# A minibinder for the Conodipine-M alpha chain

We began with a minibinder of 63 residues that laid its second and third helices against a mostly helical surface of its target, the Conodipine-M alpha chain from Littorina saxatilis. The structures and outcomes that follow were all computed, so take them as plausible predictions that no experiment has checked.

The target sequence, possibly one domain of the protein: MRLLLLLCLLCMAVWRVDGNCGTVRPNGCSNYGVFTEFEHIFTRACNWHDICYGCARHSRQSCDEHFHRNLLAACRWHYRGYRFHSTRNMCETHANAYRLGVNTFGWLHYNSNKPWFCRGLLSILPGCH

The starting binder: MAGLTKEEKKIVKKLIKVALEEGVDEVTKELKKALKKGYSPEVVMKMYKEIAKAVIKEKKKKQ

Modelled complex:
Amino acid sequence: MRLLLLLCLLCMAVWRVDGNCGTVRPNGCSNYGVFTEFEHIFTRACNWHDICYGCARHSRQSCDEHFHRNLLAACRWHYRGYRFHSTRNMCETHANAYRLGVNTFGWLHYNSNKPWFCRGLLSILPGCH
Amino acid sequence: MAGLTKEEKKIVKKLIKVALEEGVDEVTKELKKALKKGYSPEVVMKMYKEIAKAVIKEKKKKQ
């Protein structure tokens, strides 16, 4: 029991070395957003996409597909209800523009040689979502 | 469209129509093709921004 508890404590200490999903540090919706009108609701999707490019076990195409779905989901959740139909459609139009940006230019940023710690328990920490 | 040549502006105008009529995937294919033809990433980024701005503007007009 003492040895198992010590190993658990050491594992938690290793997980806290960086404060992020390993060494990957998301920086929001930079460089690929065309307009900032909906950036505030897209931030979580953009952060996940940054982590996906740097660390997650996804191809670039898979990262971009999940990104687009997450952006659309943000639009549909934040502007749910019939009175928001026009705003929701504009939000989704922006999501499509963000997808176009990463589909076209993502090769500049995608890390094909992801570090070993990206495949382990570090990739499931709350900061990786 | 500042900083784009007449040929590049023609491509942008074509791709705005493609975006409105066919969708993002077809525009993505065309922008990737431009990169392969030797257009610099900076020029293609300007094209992308102009296409996205125009699509958003057109969609606002129809609301």

On binder helix 2, V24, V27 and L31 gathered around target L100, and D25 formed a salt bridge with target R99. On helix 3, V44, M45 and Y48 met target F105, while I56 lay against target F35 and H94. At the end of the chain, binder Q63 reached target S86. Each variant was built on the current lead, the best design up to that point.

1. Y48F took the hydroxyl off a helix 3 tyrosine that hydrogen-bonded to the backbone of target A97 and rested against target L100, G101 and F105. The thing to know about Y48F is that it greatly weakened the predicted interaction, so the tyrosine stayed. The variant could not be placed reliably on the target. Since the ring was still there, I infer that the hydroxyl helped anchor the helix.

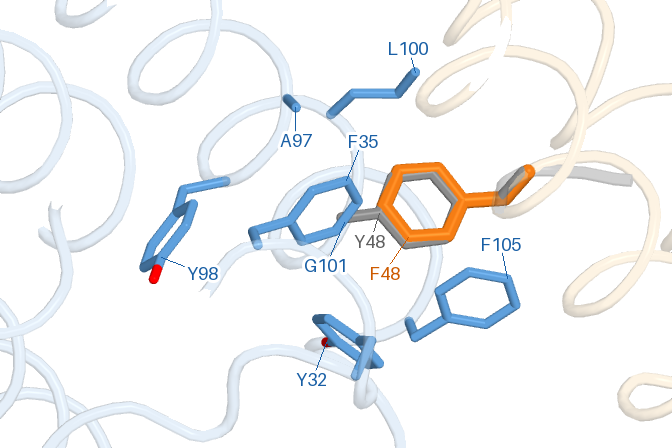
Y48F, with the old side chain gray, the new one orange and target residues, including A97, L100 and F105, blue. Dashes in these pictures mark polar contacts in a single prediction; some don't hold up in repeat predictions, and the text doesn't count them.

2. V24D put a negative charge on helix 2, where valine had leaned on target N96 and L100. In the predictions, this variant outperformed the starting design and became the current lead. The aspartate only grazed target N96, R99 and L100, and binder Q63 lost its hydrogen bond to target S86. Attraction to the positive R99 may have helped, although no salt bridge formed.

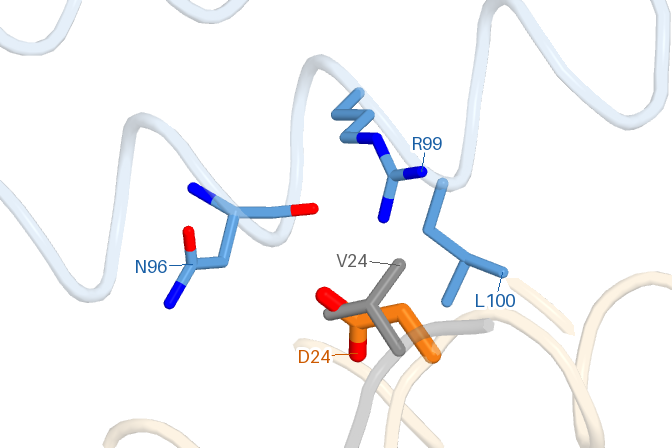
V24D beside target N96, R99 and L100.

3. K60R exchanged one positive residue for another late in helix 3, where lysine touched target M90. The computed verdict was beneficial, and the mutation was carried forward. Arginine kept that contact and added a salt bridge with target E37, probably because its broad guanidinium group pairs well with a carboxylate. Elsewhere, binder Y48 gained a hydrogen bond to the backbone of target Y32 but left target F35, and binder K53 left target V34.

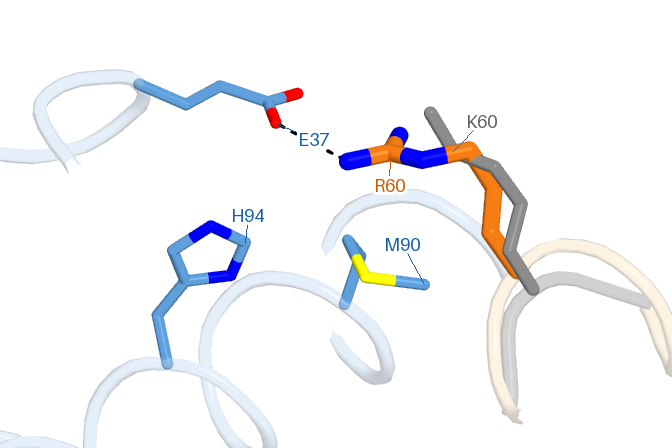
K60R with target E37, M90 and H94.

4. K59N shortened the neighbouring lysine, which lay against target T93. This left the modelled hold on the target looser than that of the current lead, and K59 stayed. Asparagine still touched T93 and even hydrogen-bonded to it. However, binder Y48 traded its bond to target Y32 for contact with target F35, which binder K53 let go. The new hydrogen bond apparently could not make up for these shifts, or for lysine's reach and charge.

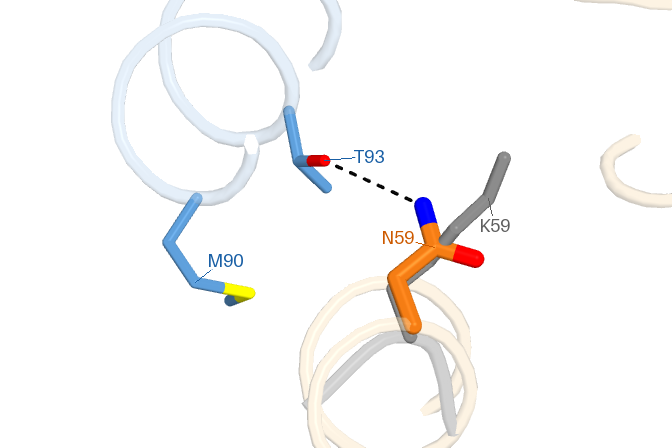
K59N next to target M90 and T93.

5. L35M changed a helix 2 leucine that rested on target W107. It appeared beneficial to predicted binding and joined V24D and K60R in the current lead. Methionine settled against target F105 instead, perhaps because a flexible, unbranched chain could reach that ring. Binder K32 and Q63 gained hydrogen bonds to the target backbone at N103 and S86, respectively, while binder Y48 gave up its bond to target Y32 and returned to target F35.

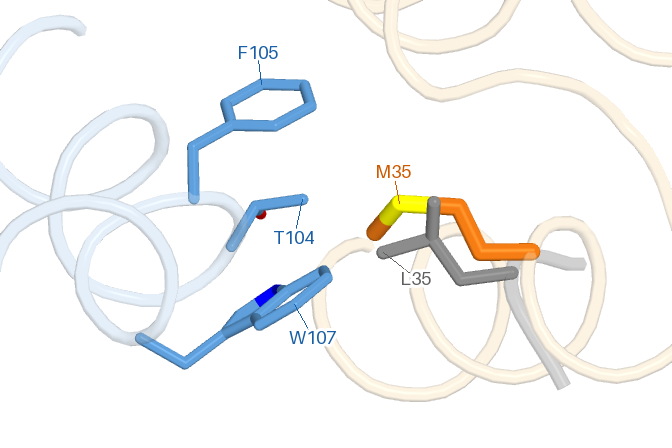
L35M near target T104, F105 and W107.

6. Q63R replaced the terminal glutamine, which touched target S86 and hydrogen-bonded to its backbone. What matters here is that the computed interaction became far weaker, so we kept Q63. Arginine hardly reached S86, and the hydrogen bond was gone. A longer, charged side chain seemed a poor match for the spot where the neutral amide had nestled.

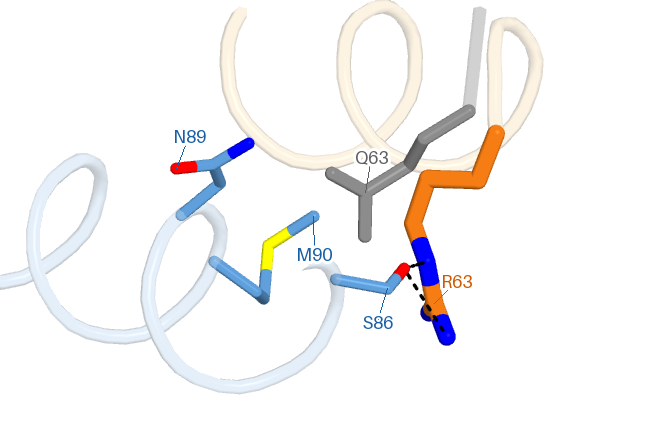
Q63R with target S86, N89 and M90.

7. L31Y brought an aromatic ring to the middle of helix 2, where leucine contacted target T104. The variant was predicted to fall far short of the current lead and was dropped. Tyrosine touched target L100 and T104 and hydrogen-bonded to the latter, and binder D24 gained contact with target N96 and a salt bridge to target R99. But binder V27 came off target L100, and T28 off target N103, suggesting that the bulky ring had levered the helix out of position.

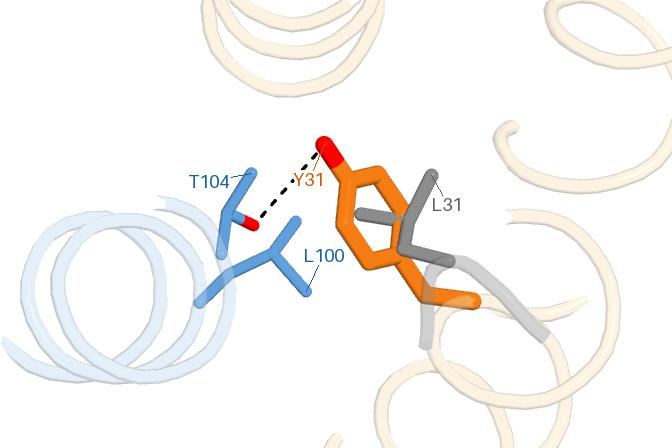
L31Y with target L100 and T104, the old binder laid onto the new pose.

8. I56F enlarged a helix 3 residue that sat against target F35 and H94. The verdict from the prediction was strongly detrimental, and isoleucine remained. Phenylalanine kept both partners and added target T93 and A97, while binder K53 lost touch with target F35. Those contacts alone did not explain so large a drop, though the ring may have crowded a space that suited isoleucine.

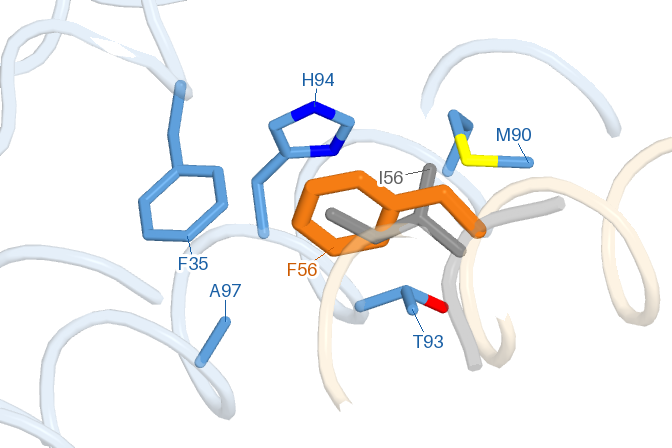
I56F among target F35, T93, H94 and A97.

9. D25S removed the helix 2 charge that paired with target R99. It left the expected hold on the target about as it was, and the current lead stood. Serine found no lasting partner, and binder K32 lost its bond to target N103. Meanwhile, binder D24 took over the salt bridge to R99 and touched target L100, so one aspartate probably covered for the other.

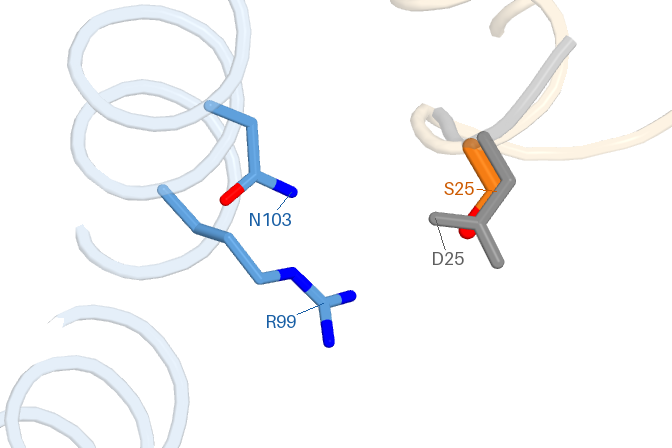
D25S beside target R99 and N103.

10. T28V swapped a hydroxyl for a methyl on helix 2, where threonine lay against target N103. It appeared highly detrimental to modelled binding and was not kept. Valine contacted both L100 and N103 on the target, but binder K32 lost its bond to the N103 backbone. That bond had also vanished with D25S at little cost, so I suspect that this position preferred a polar group beside the target's asparagine.

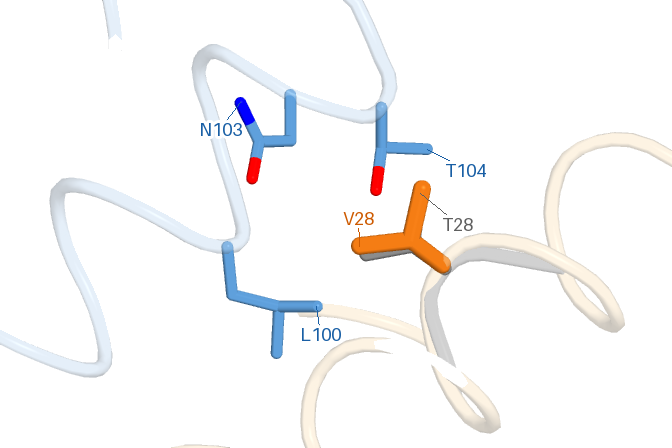
T28V with target L100, N103 and T104.

11. R60F put an uncharged ring in place of the binder arginine that bridged to target E37 and leaned on target M90. The point to take away is that it sharply weakened the predicted interaction, and arginine stayed. No dependable arrangement of the complex emerged, so there were no new contacts to inspect. Losing the charge pair was a likely cause.

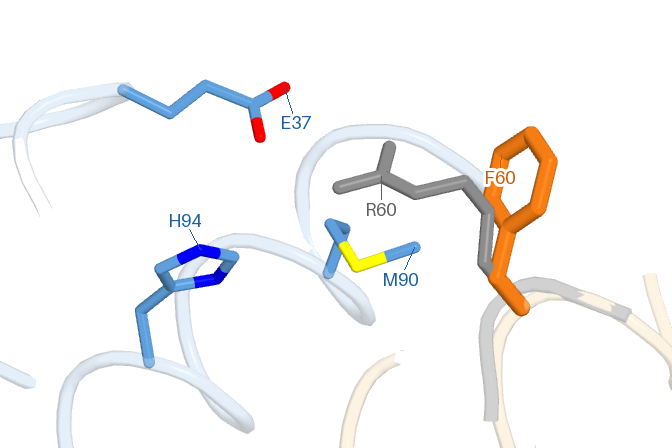
R60F near target E37, M90 and H94.

12. T28Y placed a much larger side chain at the threonine that touched target N103. Its computed standing roughly matched that of the current lead, which kept T28. Tyrosine lay on target N103 and T104 and hydrogen-bonded to the N103 backbone. Binder K32 lost its own bond there but escaped the like charge of target R60, while binder M35 left target F105 and binder P41 met target W107. Gains and losses plausibly cancelled, and tyrosine, unlike valine, still offered a hydroxyl.

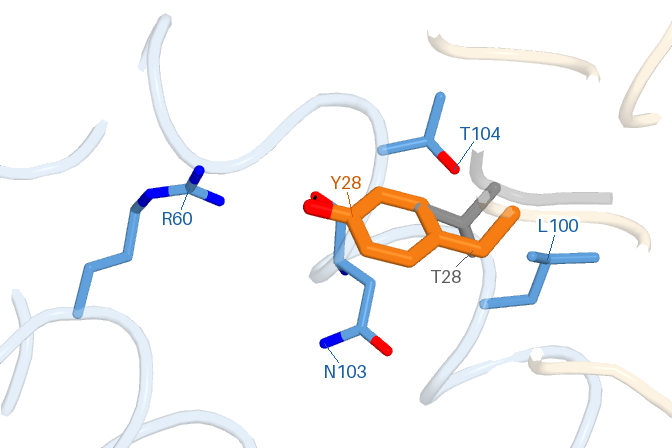
T28Y among target R60, L100, N103 and T104.

13. Q63G stripped the side chain from the terminal residue, which rested on target S86 and bonded to its backbone. The modelled verdict was detrimental, and glutamine stayed. Glycine made a hydrogen bond to S86 through its own backbone but no longer packed there. That remaining link might explain why it cost less than arginine had.

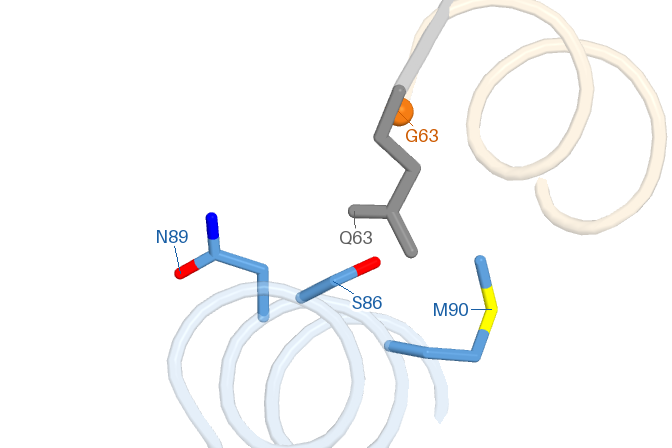
Q63G next to target S86, N89 and M90.

14. M35A trimmed the helix 2 methionine that reached target F105. This left the predicted hold far looser than that of the current lead, so M35 was retained. Alanine made no consistent contact with the target, and binder K32 lost its bond to target N103. Leucine and methionine had each reached an aromatic residue from here, and a methyl group was presumably too short to do so.

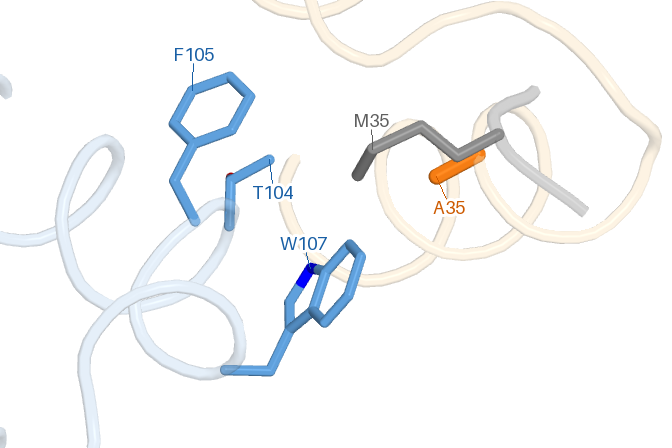
M35A with target T104, F105 and W107.

15. A52G removed a methyl group on helix 3 that sat against target F35. It appeared detrimental to computed binding, and alanine stayed. Glycine merely brushed F35, binder K53 lost that ring too, and binder K32 lost its bond to target N103. The missing packing and glycine's tendency to destabilize helices could both have contributed.

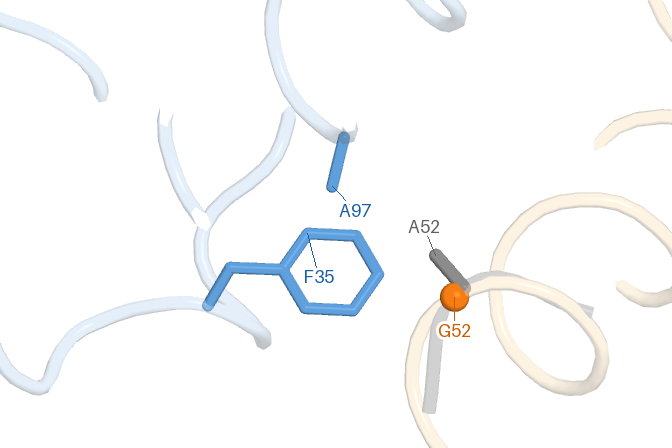
A52G beside target F35 and A97.

16. R60D reversed the charge of the binder arginine that paired with target E37 and touched target M90. The thing to know about R60D is that it made the predicted interaction much weaker, and it was set aside. Aspartate still contacted M90, but the salt bridge was gone, and binder Q63 shifted its hydrogen bond from the backbone of target S86 to the side chain. Taken with lysine, arginine and phenylalanine, this suggested that E37 favored a positive partner able to reach it.

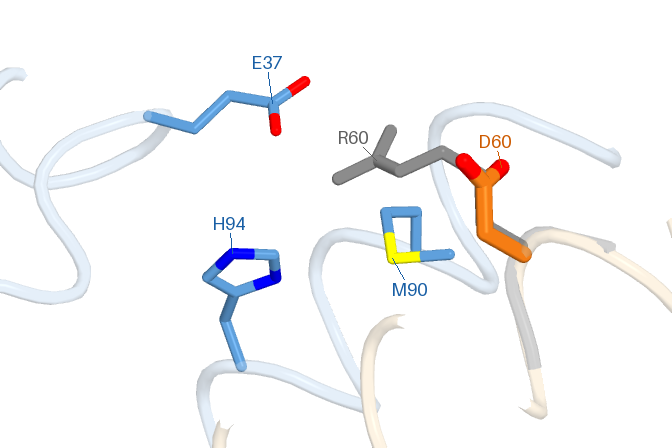
R60D with target E37, M90 and H94.

The best design overall was therefore V24D/L35M/K60R. It was predicted to be far better than the starting binder, and its interface was modelled with confidence.

Its sequence: MAGLTKEEKKIVKKLIKVALEEGDDEVTKELKKAMKKGYSPEVVMKMYKEIAKAVIKEKRKKQ

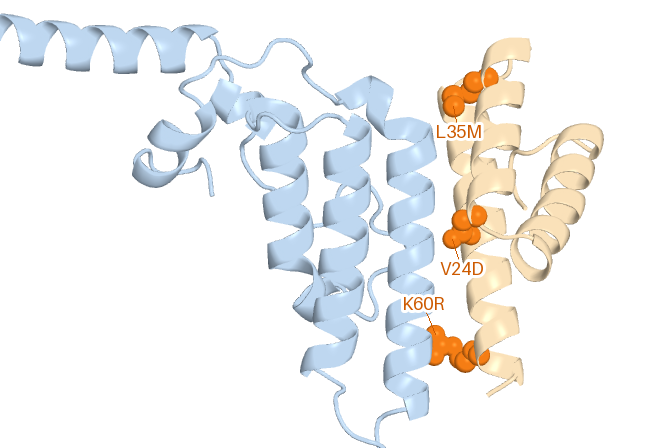
The whole final complex, with the target pale blue, the binder pale orange and the side chains of V24D/L35M/K60R as orange spheres.

So what did this target want from a binder? On helix 3, the predictions favored a tyrosine at 48, with its ring among target F35, L100, G101 and F105 and its hydroxyl toward the A97 backbone. They favored alanine at 52 and isoleucine at 56 against target F35, and lysine at 59 along target T93. Toward the end of the chain, they preferred arginine at 60 to pair with target E37, and glutamine at 63 to meet target S86.

On helix 2, they favored leucine at 31 against target T104 and a long, flexible hydrophobic residue at 35, with methionine reaching target F105. Position 28 did best with a hydroxyl-bearing side chain beside target N103. Negative charge suited positions 24 and 25, near target R99, although D25 seemed dispensable once D24 was present.

The predictions argued against aromatic bulk at 31 and 56, against trimming 35, 52 or 63, against arginine at 63, and against giving up the hydroxyl at 28 or 48 or the positive charge at binder position 60. Several variants gained a hydrogen bond or extra packing and still fared worse, so a new contact had to be weighed against whatever it disturbed nearby.